The binder in this study, a 65-residue miniprotein, covers a patch of N-carbamoylputrescine amidase (aliphatic amidase AmiE) made mostly of loops, with a few short stretches of helix. Aromatic, aliphatic and charged side chains mingle across this surface. Every structure and outcome here is computed, and none rests on a binding measurement.

Target sequence: MKIALIQQHATSDLEANLVRGLEHIDQAASQGAEIAVFAELAFTPFYPQYLAKDDISHLAEPVPGSTTEKFMAKAKEHHMVIIINLFELDNGKTYDASPVIDADGTLLGTTRMVHIADYECFYEKSYYAEGDHGAPVYDTAVGKVGVAICYDRHFPEFTRALGVNGAEIVVIPQAGTIGEWPDGLYEAELQVSSFHNGYFCALANRVGVEDQMEFAGESFITDPDGKVIAQSPAGEDHILIADIDLTKVAKSHARKMFFRDRRPDIYPLNEKS

Starting binder sequence: TRRERRLARAAELREAAYEARAAQGKSGPPTMLDRINDPEPGRATKQDPDDFFEDLADDLRRARR

In silico complex, binder last:
């Protein structure tokens, strides 16, 4: 399959951010993309840079809602699976959420970020409730897709759940800054996740300066052998186009050996906090 | 303007973080560990959040016209 990772900047001009995203989908489709993935909060400023004020729910939107419906129409138009990320409002609670849209324009479901960060410039606990949709894997026109939003990628329990649930590719909507990881760990974390679980990883990152933060770009893809197979440049808007052979999932070390030999009965993690 | 002052302060904070890391023989902005070591986690940033949200509210009103 051909995948597009949409590496775009965002500004406080919310309509311009959305138009840019819709235009990037048209460009990805003209290059033959069958699935497209956006970065974390791709159509708004990265709000969590600031501690949330009272009454921030007006910055969130329902799913389905105006943004999701526009991408549902694009998915149907281009026969493209689309994964976006936005600030979701649902029943008085707000979430960091990724709607998963199938190639016929059907909304398959929404993944909500489970693990919520709380540190300088990432005051996410002041914006988001903890996600309550588990670790869903979606049967899409291109294959079995899981979603690990941003901070969730750091939790082997969560990414293993996606692998056990049958994900062939895990997409990671990200808001990652320059220098955020110790040297070499930015890519290595997902290389190992891909090797351990036998799936591809595809990380779509924000790019550009937003107040005191500088998002890195450098969106990338890892394969079941733990290789980085494609990467976007730093510091600029970019559509990363790559060919992925999902038949590698069934042939992986993990799917042929590691999953067979798991002993979850022996290592009850909840007793070792 | 409020927006200009906010963005100037944000740039100053970003440069100060780069300089602090350079003094330690490091490069680029703070790592996750540097940000976690803020002595008062969950405290409002050194930037005033009110200016950001007021500027955003102005932008949203402009877009509705």
């Amino acid at each position: 399959m051909k995948i597009a990772l949409i590496q775009q900047h965002a500004t406080s001009d919310l309509e311009a951010n959305l138009v840019r995203g819709l235009e990037h989908i048209d460009q990805a489709a003209s290059q033959g993309a069958e699935i497209a993935v956006f970065a974390e909060l791709a159509f708004t400023p990265f709000y969590p840079q600031y501690l949330a004020k009272d009454d921030i729910s007006h910055l969130a939107e329902p799913v389905p809602g105006s943004t999701t419906e526009k991408f549902m129409a694009k998915a149907k138009e281009h026969h493209m699976v689309i994964i976006i990320n936005l600030f979701e409002l649902d029943n008085g609670k707000t979430y960091d959420a990724s709607p998963v849209i199938d190639a016929d324009g059907t909304l398959l479901g929404t993944t909500r970020m489970v693990h919520i960060a709380d540190y300088e410039c990432f005051y996410e606990k002041s914006y988001y409730a903890e996600g309550d949709h588990g670790a869903p894997v979606y049967d899409t026109a291109v294959g079995k897709v899981g979603v690990a939003i941003c901070y969730d990628r750091h939790f082997p329990e969560f990414t293993r759940a996606l692998g056990v649930n049958g994900a062939e590719i895990v997409v990671i909507p990200q808001a990652g800054t320059i220098g955020e990881w110790p040297d070499g760990l930015y890519e290595a974390e997902l290389q190992v996740s891909s090797f351990h679980n036998g799936y591809f990883c595809a990380l779509a990152n924000r790019v550009g300066v937003e107040d005191q933060m500088e998002f890195a770009g450098e969106s990338f893809i890892t394969d079941p052998d733990g290789k980085v197979i494609a990467q976007s440049p730093a510091g600029e808007d970019h559509i990363l186009i790559a060919d992925i052979d999902l038949t590698k999932v069934a042939k992986s070390h993990a799917r042929k050996m590691f999953f067979r030999d798991r002993r979850p009965d022996i290592y009850p993690l909840n007793e070792k906090s | 303007t409020r927006r200009e002052r906010r963005l100037a302060r944000a740039a100053e904070l970003r440069e100060a973080a780069y300089e602090a890391r350079a003094a330690q023989g490091k490069s680029g902005p703070p790592t996750m560990l540097d940000r976690i070591n803020d002595p008062e986690p969950g405290r409002a940033t050194k930037q005033d959040p009110d200016d950001f949200f007021e500027d955003l509210a102005d932008d949203l009103r402009r877009a509705r016209r």

Each candidate mutates the binder and is compared with the template, the best design up to that point.

## Candidate 1: Loop and helix 3

P41->T + G42->F + F53->H changes two loop residues and one in helix 3. The starting design has no reliably modelled pose, so their original contacts are unknown. Predicted binding is improved, and this becomes the template.

Binder H53 hydrogen-bonds to the target's L51 backbone and Y127, and rests against target K53 and Y127. T41 and F42 find no consistent partner. Histidine offers a flat ring with polar atoms that phenylalanine lacks, which may help, but its share of the gain is not isolated.

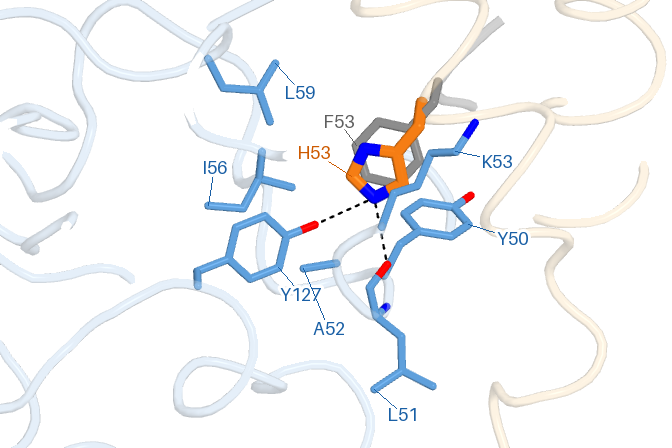
F53->H near target L51, K53 and Y127, with the old side chain gray, the new one orange and target residues blue. Dashes in these pictures mark polar contacts in a single prediction; the description keeps to bonds found in a majority of the models.

## Candidate 2: The amino terminus

T1->S trims a residue that has no lasting contact with the target. Predicted binding is essentially unchanged, and the template stays. Serine is equally unengaged, which probably explains the indifference, although binder Q47 no longer leans on target Y50.

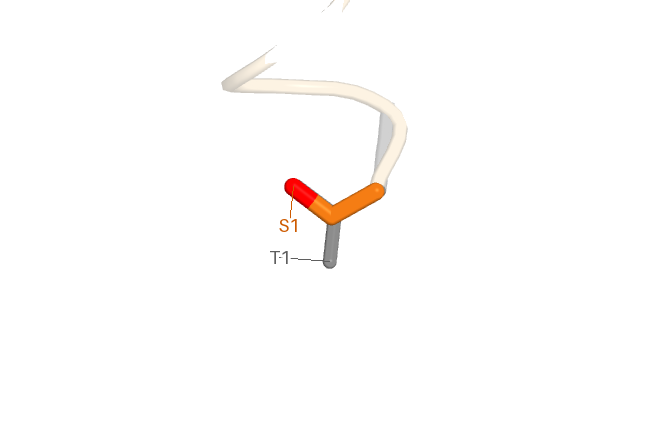
T1->S, with no target residue near enough to draw.

## Candidate 3: Positions 29, 47 and 56

In P29->Y + Q47->Y + L56->I, the loop proline lies against target I178. In helix 3, the glutamine hydrogen-bonds to target Y50 and Q212, and the leucine touches target P45, Y47 and L59. The candidate scores below the template.

Binder Y29 reaches target T177 and M213 and forms a backbone hydrogen bond with I178. However, binder Y47 loses the glutamine's hydrogen bonds, and binder I56 keeps only target Y47. Binder R14 and Y18 also leave target E214, and L60 leaves target L59. These losses plausibly outweigh the gains.

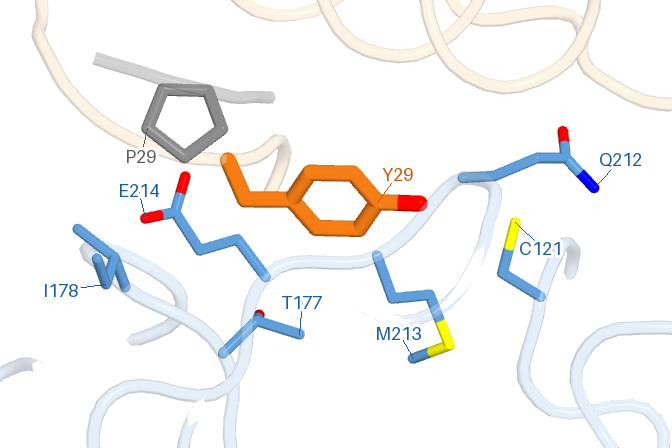
P29->Y beside target T177, I178 and M213.

## Candidate 4: Positions 10, 14 and 59

A10->G + R14->K + D59->N touches both ends of the binder. In helix 1, A10 sits against target D211 and Q212, while R14 contacts V209, D211, Q212 and E214 and hydrogen-bonds to the D211 backbone. In helix 3, D59 meets target S12 and L14.

Predicted binding is greatly reduced, and no dependable pose remains. Glycine can destabilize a helix and lysine lacks arginine's broad hydrogen-bonding head, but neither can be singled out.

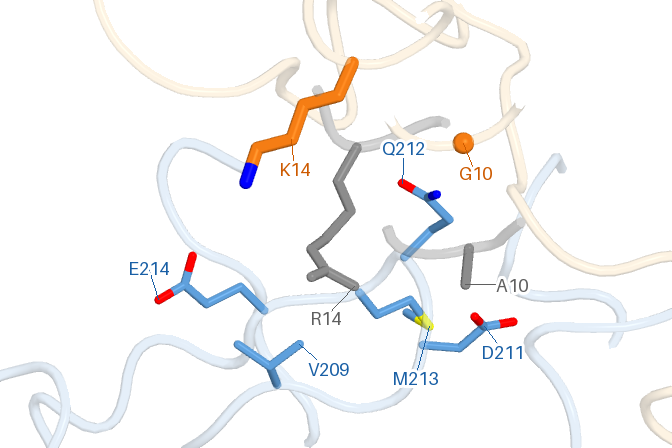
R14->K and A10->G near target V209, D211, Q212 and E214.

## Candidate 5: Positions 29, 45 and 53

P29->W + T45->K + H53->Y replaces the proline on target I178, a loop threonine whose backbone hydrogen-bonds to target E120, and the histidine bonded to target L51 and Y127. It comes out behind in the prediction.

Tryptophan still reaches only I178, and lysine loses E120. Binder Y53 keeps the Y127 hydrogen bond and touches target K53, I56 and L59, but gives up the L51 backbone. Binder R14 and Y18 again leave E214. Extra bulk seems a poor exchange for these contacts.

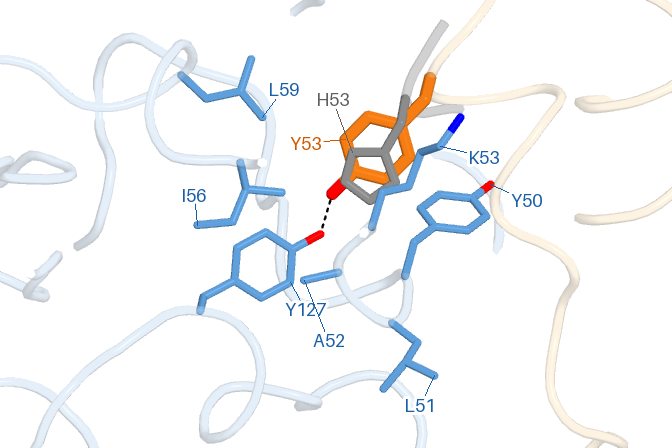
H53->Y among target L51, K53, I56, L59 and Y127.

## Candidate 6: Position 36

I36->M alters a helix 2 residue resting on target Y119. The candidate scores about level with the template and is not carried forward. Methionine holds no consistent contact, suggesting that this one contributes little.

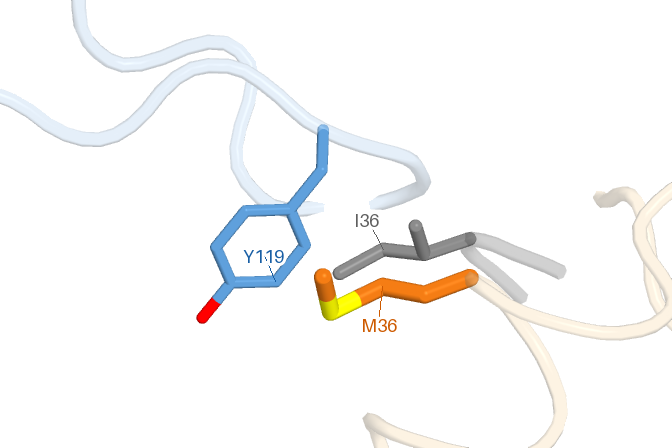
I36->M next to target Y119.

## Candidate 7: Position 56

L56->V shortens the helix 3 leucine that meets target P45, Y47 and L59. Predicted binding is about the same, so leucine stays. Valine retains target Y47 and L59, which may be enough. Elsewhere, binder R43 gains a salt bridge to target E120 and P49 slips off target Y50.

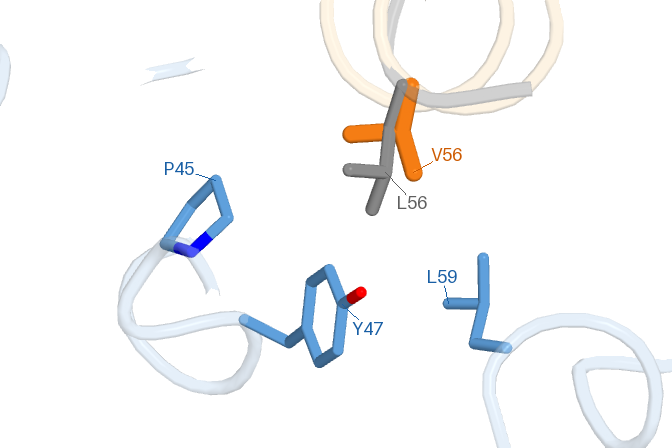
L56->V facing target P45, Y47 and L59.

## Candidate 8: Early helix 3

D48->F + P49->I + F52->I changes residues around target Y50: the aspartate grazes it, the proline lies against it, and the phenylalanine touches both it and target Y47. This candidate is expected to be a much weaker binder.

Its placement becomes uncertain. Losing an aromatic ring against the tyrosines is one possible cause, though the other mutations could contribute.

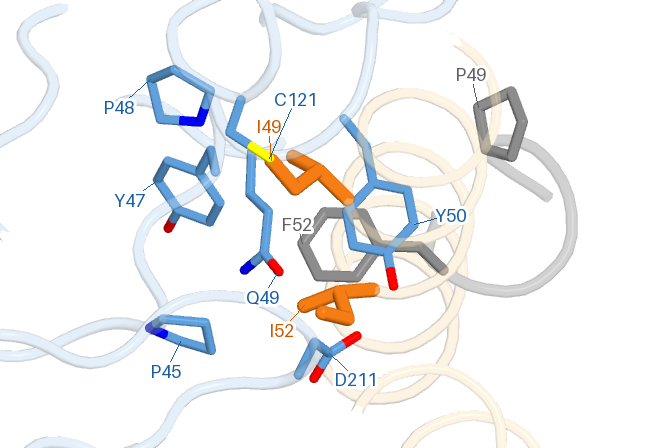
F52->I and P49->I laid onto the earlier design's pose, near target Y47 and Y50.

## Candidate 9: Along helix 3

Q47->V + H53->Q + L56->I replaces the glutamine bonded to target Y50 and Q212, the histidine bonded to L51 and Y127, and the leucine against target P45, Y47 and L59. Predicted binding is reduced.

No trustworthy pose emerges. Valine cannot reproduce glutamine's side-chain hydrogen bonds, and both valine and isoleucine favor helices less than the residues they replace, so several causes are plausible.

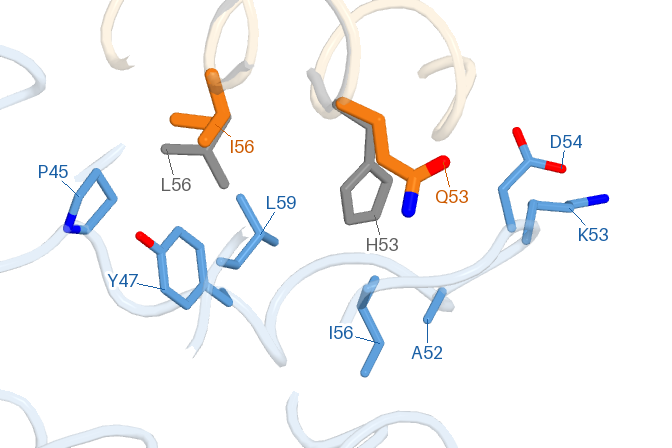
H53->Q and L56->I near target Y47, K53, I56 and L59.

## Candidate 10: Helices 1 and 2

In R6->I + L13->R + M32->V, helix 1 residues R6 and L13 respectively form a salt bridge with target D211 and lean on Q212. M32, in helix 2, lies against target Y119, E180 and W181. The candidate scores far below the template.

It cannot be placed with confidence. Removing a charge pair and shortening a flexible hydrophobic side chain could each be costly.

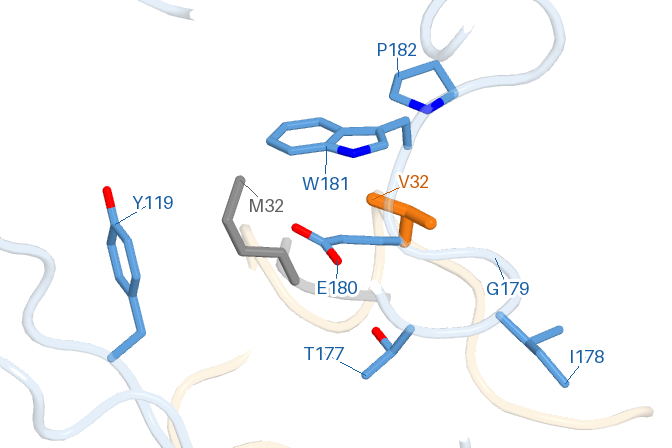
M32->V laid onto the earlier design's pose, near target Y119, E180 and W181.

## Candidate 11: Position 10

A10->K lengthens the helix 1 alanine lying against target D211 and Q212. Predicted binding is sharply reduced, with no reliable pose.

A positive charge near an aspartate looks attractive, but the helix probably approaches too closely to accommodate lysine. Glycine here, in candidate 4, also accompanied a large drop, so alanine may combine a snug fit with helix stability.

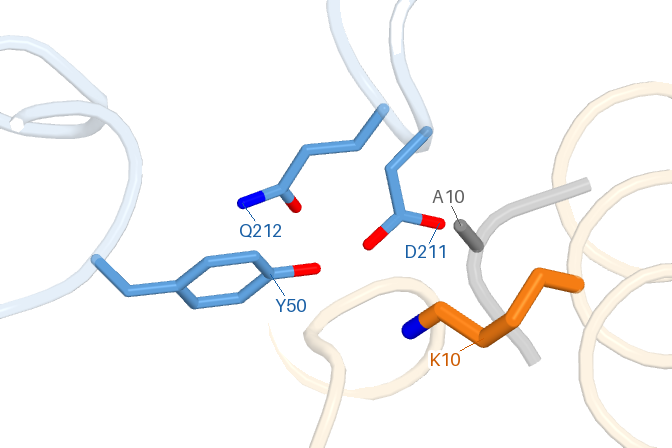
A10->K beside target Y50, D211 and Q212.

## Candidate 12: Position 48

D48->E extends a helix 3 residue that only brushes target Y50. The result comes out behind in the prediction.

Glutamate makes the same marginal contact, so nothing local explains the decline. Binder M32 gains a backbone hydrogen bond to target E180, while T45 loses its bond to E120, and R14 and Y18 part from E214. A shift of the whole binder may be responsible.

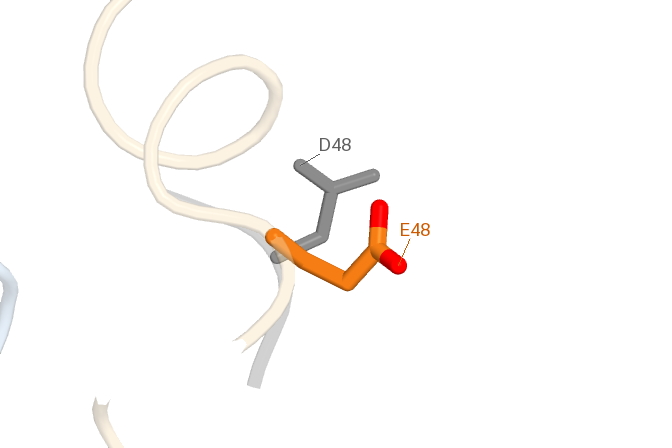
D48->E, with no target residue within drawing range.

## Candidate 13: Position 49

P49->V replaces the helix 3 proline that rests on target Y50. Predicted binding is greatly improved, and this becomes the template.

Valine lies against target L51 instead. Binder L7 now meets target D211, R35 meets Y119, and M32 forms a backbone hydrogen bond with E180, although A44 and T45 lose theirs to E120. Removing proline's backbone constraint while keeping a compact hydrophobic group may let the binder settle better. The similar isoleucine in candidate 8 came with other mutations, which may have masked any benefit.

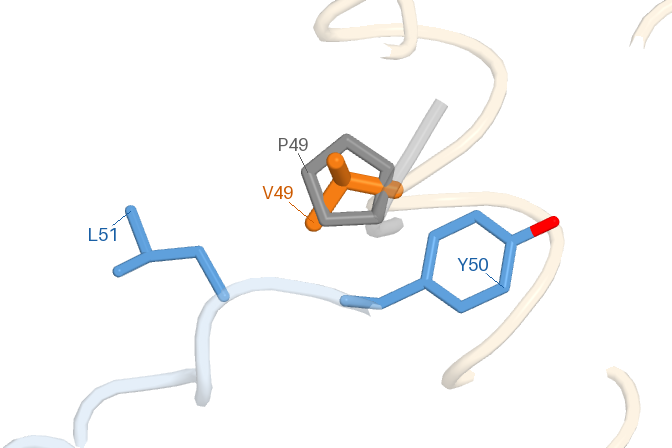
P49->V beside target Y50 and L51.

## Candidate 14: Positions 14, 32 and 44

R14->Y + M32->E + A44->M alters separate patches. Binder R14 bonds to the target's D211 backbone and touches Q212 and E214, M32 lies on Y119 and E180, and loop residue A44 meets Y50. Predicted binding falls far below the template's.

The pose is unresolved. The mutations remove a positive charge from an acidic loop and put a negative one beside target E180, either of which could be unfavorable.

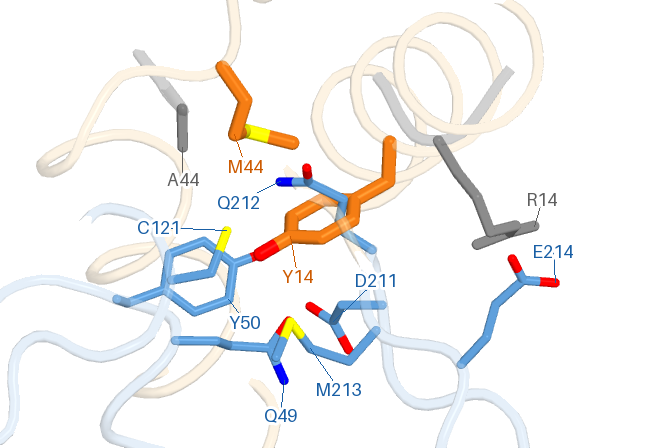
R14->Y and A44->M laid onto the earlier design's pose, near target Y50, D211, Q212 and E214.

## Candidate 15: Positions 30, 43 and 59

P30->T + R43->N + D59->T changes a loop proline skimming target I178, G179 and E180, a loop arginine salt-bridged to E120, and the helix 3 aspartate against target S12. A much weaker binder is expected.

No convincing pose is found. Asparagine cannot keep the salt bridge, a possible cause that is not tested alone.

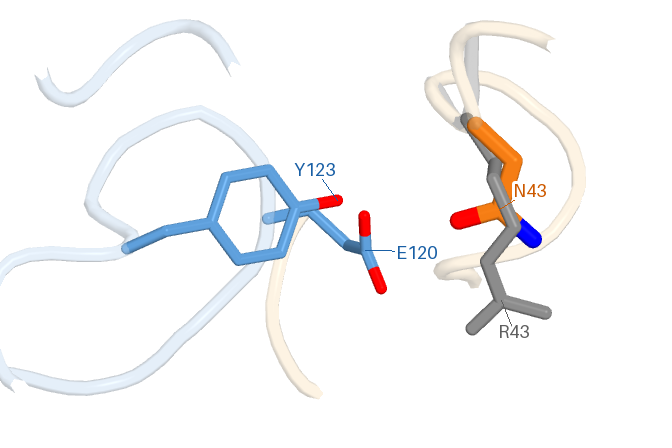
R43->N near target E120 and Y123.

## Candidate 16: Position 35

R35->D reverses the charge of a helix 2 residue lying across target Y119, E120, C121 and F122. It comes out far behind in the prediction.

Aspartate keeps no stable contact, probably because it is too short to span this loop and is repelled by E120. Despite some new contacts elsewhere, binder L7 leaves target D211, and R14 and Y18 leave E214.

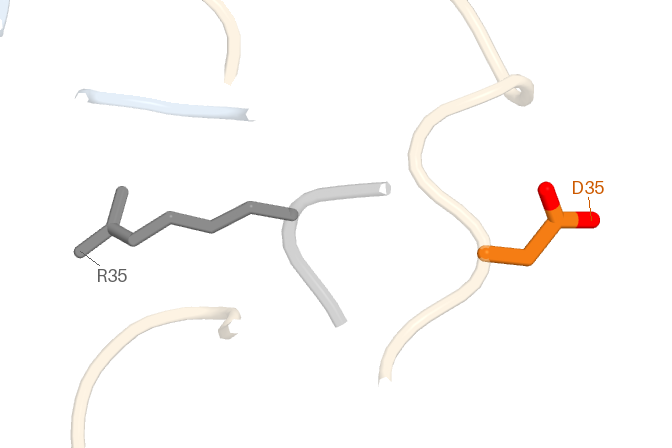
R35->D with the old binder laid onto the new pose, and no target residue near enough to draw.

## What the target favors

The best design is candidate 13, carrying P41->T + G42->F + P49->V + F53->H. It scores far above the start and has a confidently modelled interface.

Final binder sequence: TRRERRLARAAELREAAYEARAAQGKSGPPTMLDRINDPETFRATKQDVDDFHEDLADDLRRARR

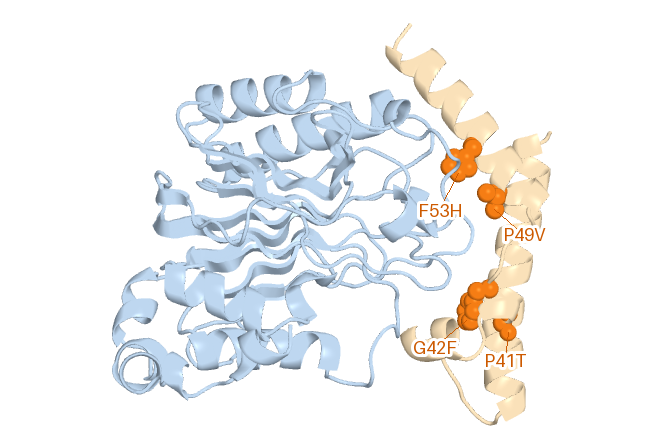
The final complex, with the target pale blue, the binder pale orange and side chains that differ from the start as orange spheres.

The predictions favor positive charge facing the target's acidic loops: binder R6 at D211, R14 beside D211 and E214, and R35 and R43 at E120. They also favor a small alanine at binder position 10, and contact of R14 and Y18 with target E214, whose loss repeatedly accompanies weaker predicted binding.

On helix 3, the favored arrangement is valine at 49 against target L51, phenylalanine at 52 against target Y47 and Y50, histidine at 53 bonding to the L51 backbone, and leucine or valine at 56. In helix 2, M32 supplies a flexible hydrophobic side chain against target Y119 and E180. Binder positions 1 and 36 tolerate the conservative changes tried.

Single mutations argue against lysine at binder position 10, aspartate at 35, glutamate at 48 and proline at 49. The other preferences rest on modelled contacts and combined mutations, and are less certain.